Interviewer: What is the target?

Designer: A metal-binding protein from Pseudomonadota, possibly just one domain of it. The binder is a nanobody.

Interviewer: Here is the target sequence: MSRQWTLLGADGQPFLSDRPGSLGGHRRSHIYGRLDCPVALRLIAKGHDLRRNRVFFLDEVSACAAGYRPCARCLPEAYKRWKADLGDMD

And the starting nanobody: QVQLQESGGGLVQAGGSLRLSCAASGSDLSYGITTWYRQAPGKQREWVATMGENGYTIYASSVEGRFTLSRDNAKNTVYLQMNSLKPEDTAVYYCNLLEGMDQYWGQGTQVTVSS

Backbone model:
């Protein structure tokens, strides 16, 4: 039986995927990042809110469309681009 | 059903080494976060080390430099190599898997470090 994962789509709604997510996100802060982010892993290990509110995306396009912004620590280049675009939104 | 089985504990003298294993069935460890915790009698459970989905590792400061996590995907097993053991490392060591929002625990393996 092939395995399925629950991910968030571009509309922010859950869907079943036959591929695991490539990025993790935090439902309450709307920040997305790498699955191996050391900050996120420490928070999860110590029982932080991220442990219970972690979500997953196929890719950055989906995360951004769902209204999440990149983590400044583990995705610094994506964060710089996001911040520059935010200034253009006036 | 997801099951985790720890092994490799035992009695060792201070300065010695042990390798703990956490073998999983019913799930693939590479799709979740694997964490070792430990609990000594009369103390609160303590975080030891964590391996993320893609293999990145982080360690508590009390064990960093002495303990090393690794994973063998073919055997669906995570290992904790414990070197330079101290009496204060004496505890029951528990393996935890977080897969999505679901948590799974092993039953624990005893590590005793004599001075």
């Amino acid at each position: 039986m092939s395995r399925q994962w629950t991910l968030l789509g571009a509309d922010g709604q859950p869907f079943l995927s036959d591929r695991p997510g490539s990025l993790g996100g935090h439902r309450r802060s709307h920040i997305y990042g790498r699955l191996d982010c050391p900050v996120a892993l420490r928070l999860i290990a110590k029982g932080h809110d991220l442990r219970r509110n972690r979500v997953f995306f196929l890719d950055e396009v989906s995360a951004c469309a769902a209204g999440y912004r990149p983590c400044a620590r583990c995705l610094p280049e994506a964060y710089k681009r996001w911040k520059a675009d935010l200034g253009d939104m006036d | 059903q997801v099951q985790l089985q720890e092994s490799g504990g035992g009695l060792v003298q201070a300065g010695g080494s042990l390798r703990l294993s956490c073998a999983a069935s019913g799930s693939d460890l590479s799709y979740g976060i694997t964490t070792w915790y430990r609990q000594a009698p009369g103390k609160q459970r303590e975080w030891v080390a964590t391996m993320g989905e893609n293999g990145y590792t982080i360690y508590a400061s009390s064990v960093e430099g002495r303990f090393t996590l690794s994973r063998d995907n073919a055997k669906n097993t995570v290992y904790l190599q414990m070197n330079s053991l101290k009496p204060e490392d004496t505890a029951v060591y528990y393996c935890n898997l977080l897969e999505g929002m679901d948590q799974y625990w092993g039953q624990g393996t005893q590590v005793t470090v004599s001075s």

Where is the site?

Designer: It spans a helical stretch of the target from Pro38 to Arg51, strand residues including Trp5, Arg54 and Phe56, and loop residues including Arg3, Leu35 and Asp36. Numbering is sequential along each chain, not an antibody scheme. Every structure and effect here is predicted by computer, not measured. Each round mutates the best nanobody so far, the parent.

Interviewer: The first round brings p.Tyr56Lys and p.Gln103Glu. Is binding enhanced?

Designer: Yes, it is predicted to be, and both carry forward. In CDR2, Lys56 keeps the tyrosine's contacts with the target's Asp36 and Pro38 and adds Leu41. In CDR3, Glu103 turns a hydrogen bond with the target's Arg51 into a salt bridge. Both put a charge near its opposite, but either could account for the gain.

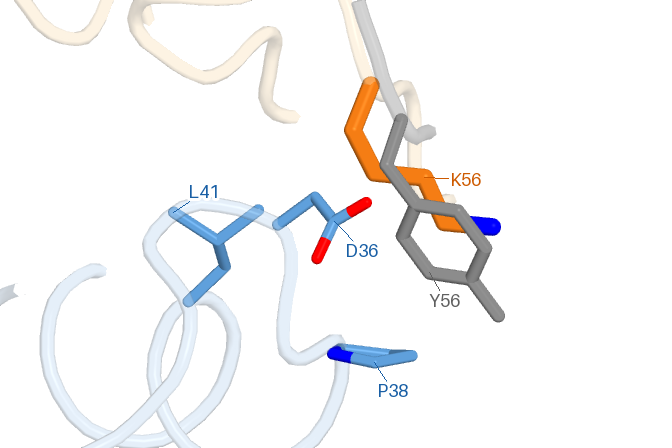
p.Tyr56Lys beside the target's Asp36, Pro38 and Leu41, with the old side chain gray, the new one orange and target residues blue. These views use one predicted model apiece and draw its polar contacts as dashes; the text goes by what most predictions agree on, which may be fewer bonds.

Interviewer: Characterise the effect of p.Gly52Tyr with p.Asn96Asp.

Designer: Very unfavourable in the prediction, which finds no reliable pose. In the parent, CDR2's Gly52 grazes the target's Leu41, and CDR3's Asn96 hydrogen-bonds to its Arg51. A ring may not fit where glycine sits, though the aspartate could also be responsible.

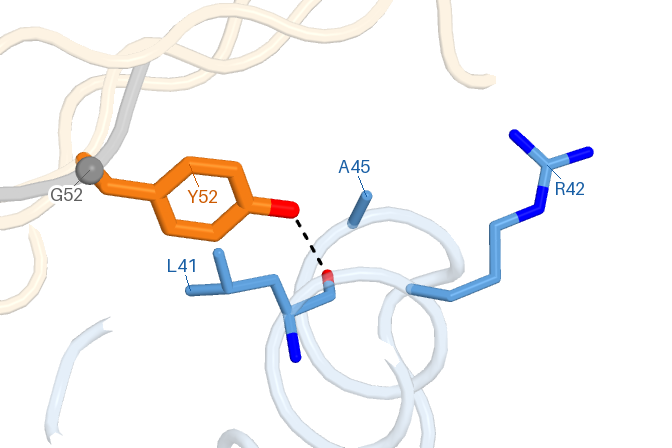
p.Gly52Tyr near the target's Leu41, Arg42 and Ala45.

Interviewer: With p.Ile33Tyr and p.Lys56Trp, would the nanobody lose grip?

Designer: Yes, its predicted grip loosens sharply, leaving no trustworthy complex. Ile33 in CDR1 nestles against the target's Leu41 and Ile44, and Lys56 also reaches Leu41. Two large aromatics may overcrowd that hydrophobic patch.

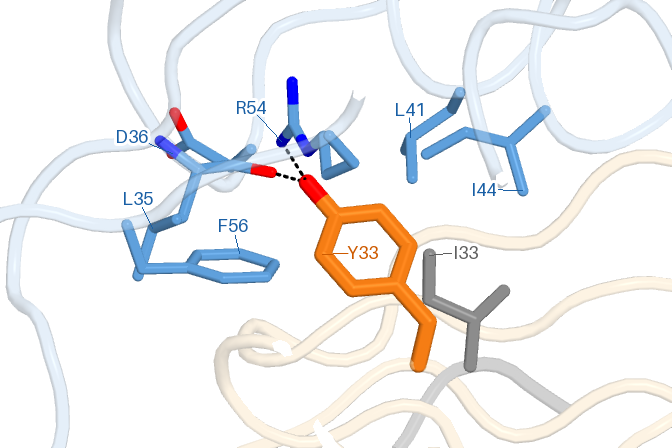
p.Ile33Tyr with target residues including Leu41 and Ile44.

Interviewer: Claim: p.Gly100Asp makes a better binder than the parent. Agree?

Designer: Disagree; it is predicted to bind worse. Gly100 in CDR3 just brushes the target's Phe56. Aspartate adds only glancing contacts with the target's Arg3, Trp5 and Thr6, while framework Tyr37 stops packing against its Ala45. A charge beside aromatic rings, with no salt bridge, is plausibly costly.

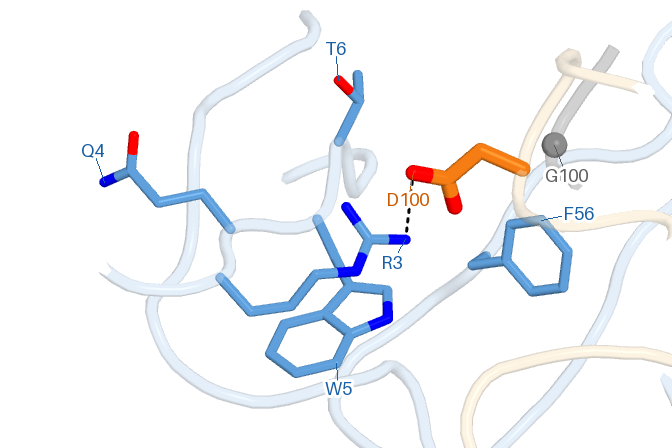
p.Gly100Asp near the target's Arg3, Trp5, Thr6 and Phe56.

Interviewer: How do p.Gly52Val and p.Asn54Lys affect the bound state?

Designer: The modelled bound state is badly destabilised, with no dependable placement. The parent's Asn54 in CDR2 rests against the target's Asp36, where lysine might seem welcome. That points suspicion at the loss of Gly52, without proving it.

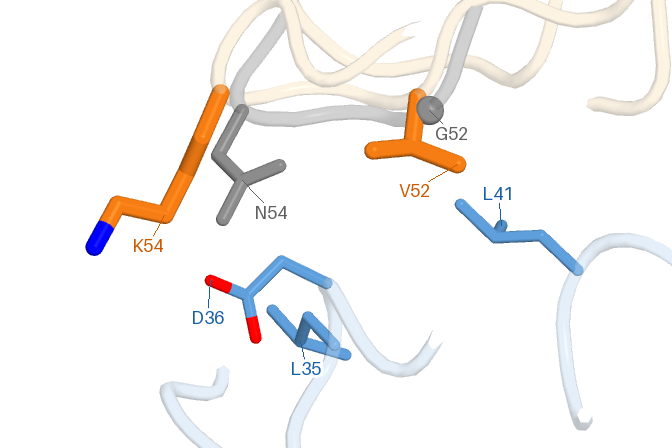
p.Gly52Val and p.Asn54Lys laid onto the parent's pose, by the target's Leu35, Asp36 and Leu41.

Interviewer: Suppose we introduce p.Thr35Asp and p.Gly52Lys. What happens to binding?

Designer: Predicted binding falls steeply, and no convincing pose emerges. Thr35 in CDR1 lightly touches the target's Ala45, and Gly52 its Leu41. Both mutations put charge beside nonpolar side chains, which may be the trouble.

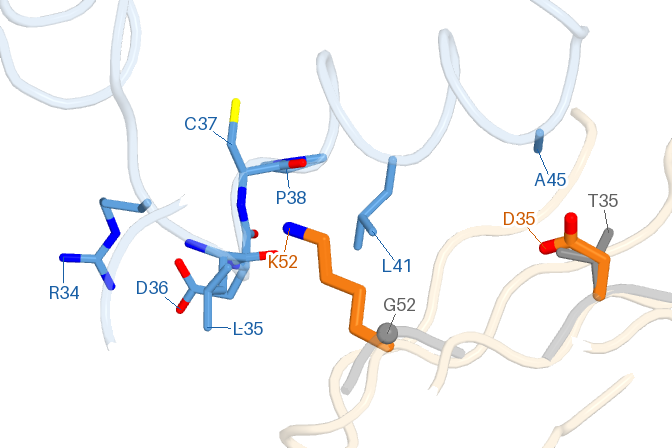
p.Gly52Lys and p.Thr35Asp laid onto the parent's pose, with target residues including Leu41 and Ala45.

Interviewer: Do p.Ile33Glu and p.Glu103Gln enhance binding?

Designer: No, predicted binding is greatly diminished, and the pose is uncertain. Glutamine cannot keep the salt bridge to the target's Arg51, but the starting nanobody managed with Gln103. The likelier cause is swapping Ile33 for a carboxylate against the target's greasy Leu41 and Ile44.

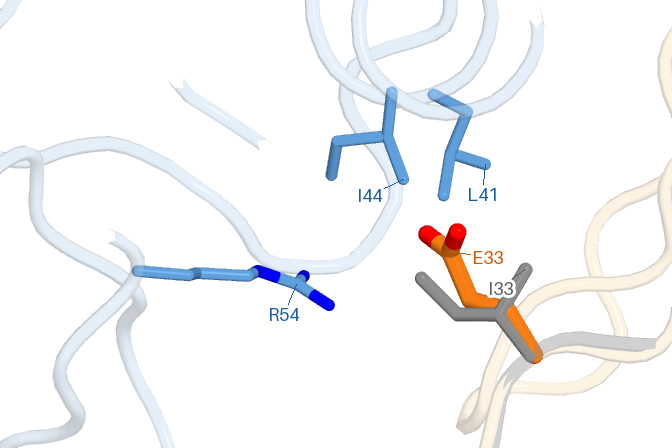
p.Ile33Glu laid onto the parent's pose, near the target's Leu41, Ile44 and Arg54.

Interviewer: What is the effect of p.Glu53Leu with p.Gly100Phe?

Designer: Strongly unfavourable: predicted binding suffers. In CDR2, position 53 trades a salt bridge with the target's Arg54 for packing against its Leu35. Phe100 lies against the target's Thr6 and Phe56. The added hydrophobic contact does not compensate for whatever is lost, perhaps the charge pair or glycine's flexibility.

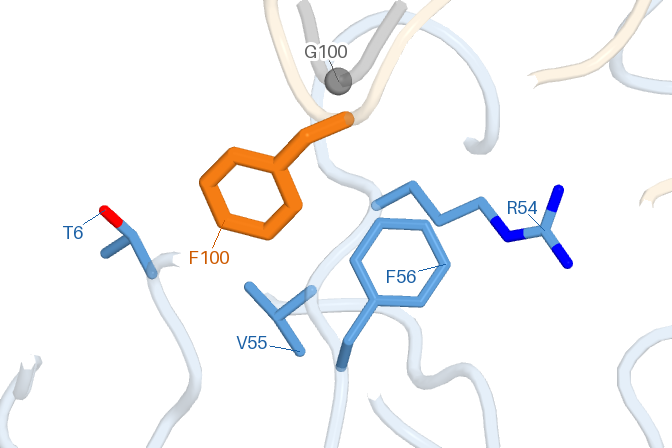
p.Gly100Phe beside the target's Thr6, Arg54, Val55 and Phe56.

Interviewer: Would p.Glu99Asp loosen the grip?

Designer: No, the grip is predicted to tighten, and Asp99 joins the parent. This CDR3 residue keeps its salt bridge to the target's Arg3, while Tyr31 in CDR1 gains contact with the target's Pro20. The shorter side chain may hold the same charge pair with less floppiness, or let the loops settle closer.

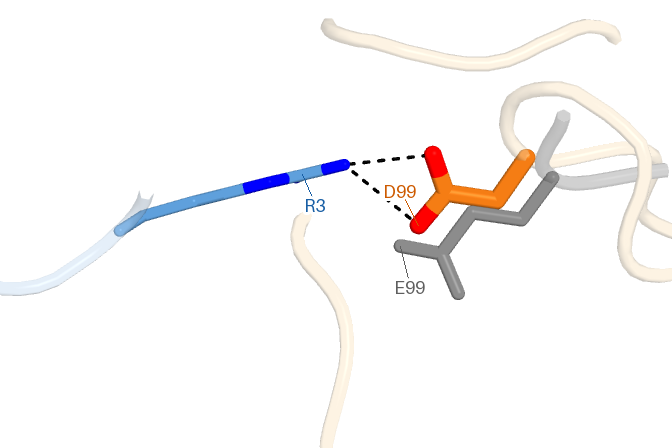
p.Glu99Asp and the target's Arg3.

Interviewer: Claim: p.Tyr59Asp with p.Gly100Met beats the parent. Agree?

Designer: Disagree; predicted binding is far worse. Position 59 in CDR2 only skims the target's Arg42 either way, and Met100 packs against its Trp5 and Phe56. These contacts don't explain the drop.

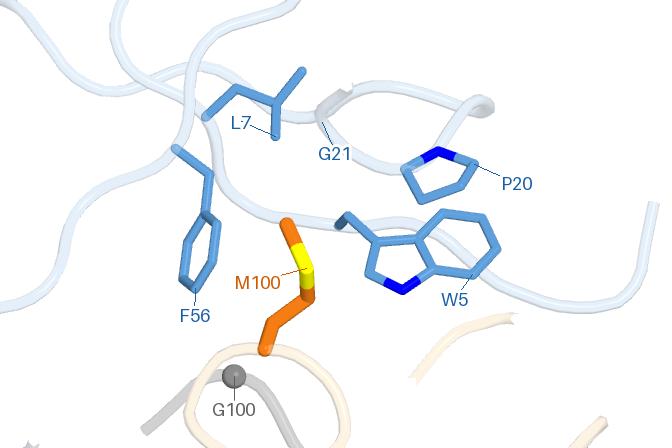
p.Gly100Met with target residues including Trp5 and Phe56.

Interviewer: What does p.Glu53Ser do to the bound state?

Designer: In the model it is essentially unaltered, so the parent stays. Serine gives up the salt bridge to the target's Arg54 and merely grazes Leu35, while the nanobody's Met101 gains packing against Arg54. That bridge appears dispensable, which weakens it as an explanation for the earlier leucine and phenylalanine result.

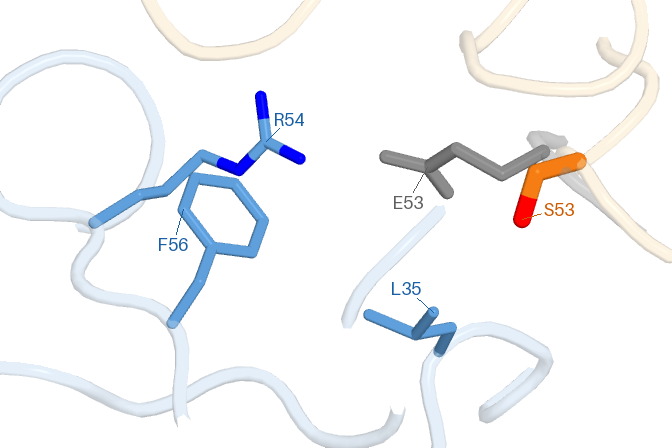
p.Glu53Ser near the target's Leu35, Arg54 and Phe56.

Interviewer: What happens with p.Lys56Tyr and p.Asp99Tyr?

Designer: Predicted binding decreases greatly. Tyr56 touches the target's Pro38 but loses Asp36 and Leu41. Tyr99 hydrogen-bonds to and lies against the target's Arg3, without a salt bridge. Both sites lose charge complementarity, a plausible cause, though their shares are unknown.

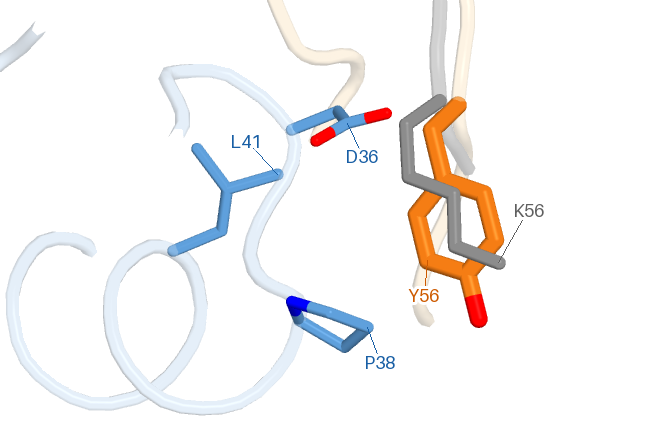
p.Lys56Tyr by the target's Asp36, Pro38 and Leu41.

Interviewer: Is binding enhanced by p.Gly100Asp, now that the parent has Asp99?

Designer: No, it is predicted to be much diminished, this time with no credible pose. Glycine's touch on the target's Phe56 is slight, so its value may lie in its small size or backbone freedom. Neighbouring aspartates might also strain the loop.

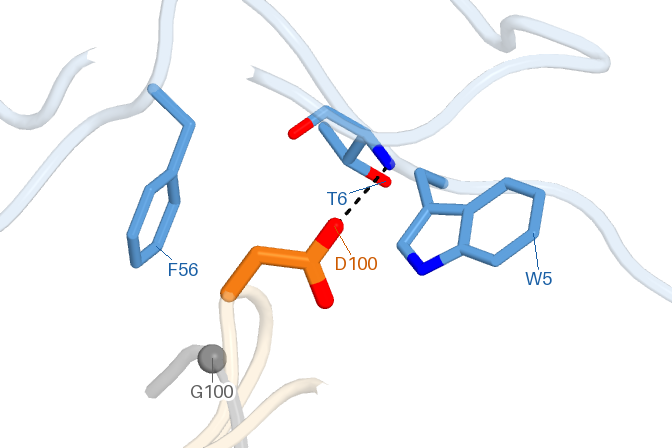
p.Gly100Asp near the target's Trp5, Thr6 and Phe56.

Interviewer: Characterise p.Glu53Gln with p.Met101Tyr.

Designer: Favourable: predicted binding improves, and both are kept. Gln53 loses the salt bridge to the target's Arg54 and just brushes Leu35. In CDR3, Met101 only skims three target arginines, whereas Tyr101 settles against the target's Thr6, Val55 and Phe56. At the target's Arg51, Glu103 gains packing and Tyr37 loses a hydrogen bond. The ring's new packing is a plausible contributor, but neither mutation is isolated.

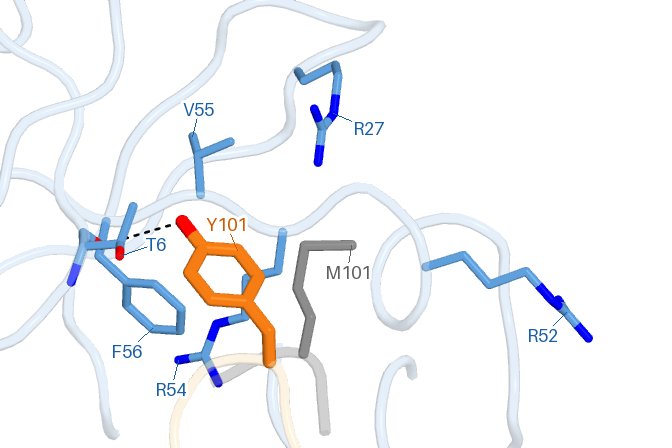
p.Met101Tyr with target residues including Thr6, Val55 and Phe56.

Interviewer: Would p.Gly52Arg and p.Lys56Val cost it grip?

Designer: Yes, the predicted grip loosens drastically, with no reliable docking. Arginine needs far more room than glycine beside the target's Leu41. Valine lacks the reach and charge that Lys56 brings to the target's Asp36, Pro38 and Leu41. Either could matter.

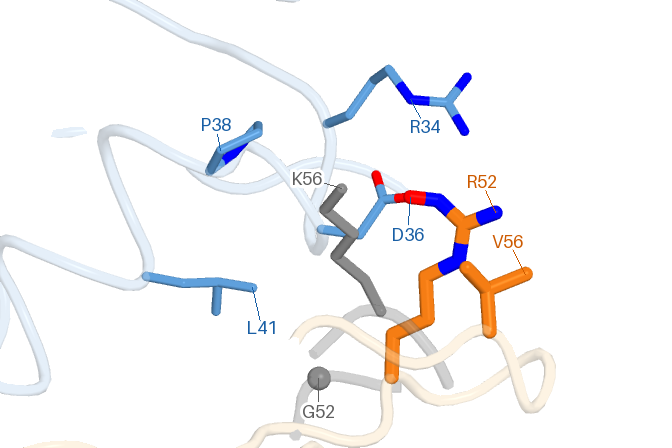
p.Gly52Arg and p.Lys56Val laid onto the parent's pose, by the target's Arg34, Asp36, Pro38 and Leu41.

Interviewer: Claim: p.Tyr31Met with p.Gly100Glu binds better. Agree?

Designer: Disagree; it is predicted to bind far worse, and its position is unresolved. Tyr31 lies against the target's Trp5 and Pro20, rings that suit an aromatic partner. Methionine may match them less well, and glutamate again puts an acid near the target's Phe56.

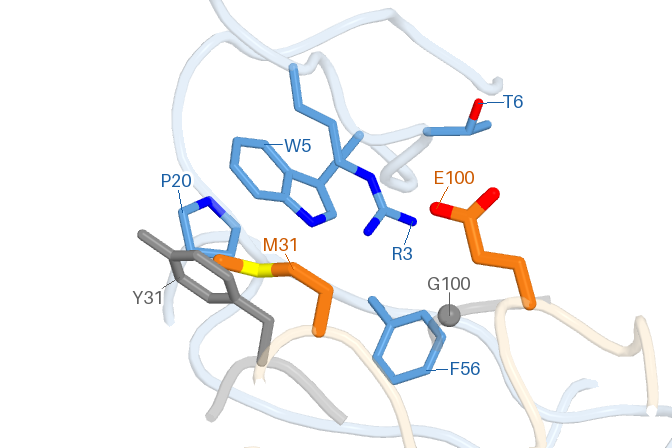
p.Tyr31Met and p.Gly100Glu laid onto the parent's pose, with target residues including Trp5, Pro20 and Phe56.

Interviewer: How do p.Asn54Tyr and p.Tyr101Asn affect the bound state?

Designer: The modelled bound state is stabilised, and both carry forward. Where Asn54 now only grazes the target's Asp36, Tyr54 packs against Leu35 and Asp36 and makes a backbone hydrogen bond to Asp36. Asn101 exchanges the ring's packing for a hydrogen bond to the backbone of the target's Arg54. Gly100 gains a backbone hydrogen bond to that arginine too, while Glu103 loses its packing on the target's Arg51. Both loops seem better anchored, though the credit cannot be divided.

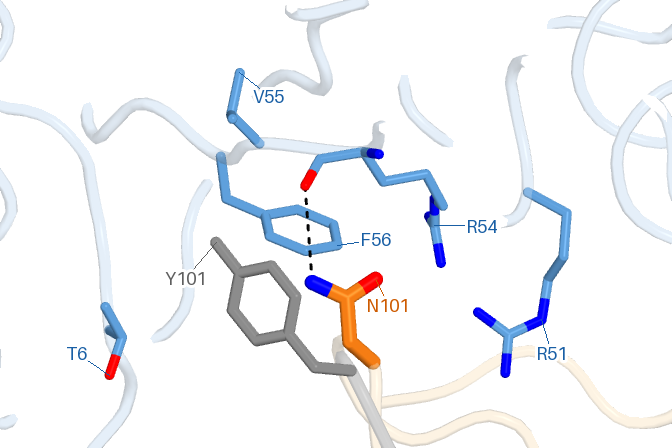
p.Tyr101Asn near the target's Thr6, Arg51, Arg54, Val55 and Phe56.

Interviewer: Which design is best overall?

Designer: That last one: QVQLQESGGGLVQAGGSLRLSCAASGSDLSYGITTWYRQAPGKQREWVATMGQYGKTIYASSVEGRFTLSRDNAKNTVYLQMNSLKPEDTAVYYCNLLDGNDEYWGQGTQVTVSS

Relative to the start, it carries p.Glu53Gln, p.Asn54Tyr, p.Tyr56Lys, p.Glu99Asp, p.Met101Asn and p.Gln103Glu. It is predicted to bind far better, with a confidently modelled interface.

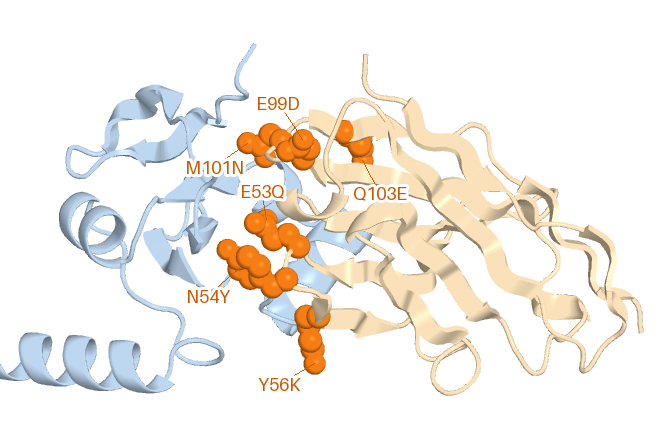
The final complex, with the target pale blue, the nanobody pale orange and side chains that differ from the start as orange spheres.

Interviewer: So what does this target want from a binder?

Designer: The predictions favour hydrophobic cover for its helix, from the nanobody's Ile33, Ile58 and framework Tyr37 and Trp47, plus aromatic Tyr31 against the target's Trp5 and Pro20. They favour backbone hydrogen bonds from CDR2 positions 53 to 56 to the target's Asp36, with tyrosine at 54 and lysine at 56 adding packing. In CDR3, they favour a short acid at 99 for the target's Arg3, and Gly100 and Asn101 hydrogen-bonding to its Arg54. The nanobody needs no acid at 53, and Glu103 is not among the final design's main contacts.

They argue against replacing the nanobody's Gly52 or Gly100, putting charge or bulk at Ile33, or giving up Lys56. Of those warnings, only aspartate at 100 is tested alone; the rest are inferred from paired mutations.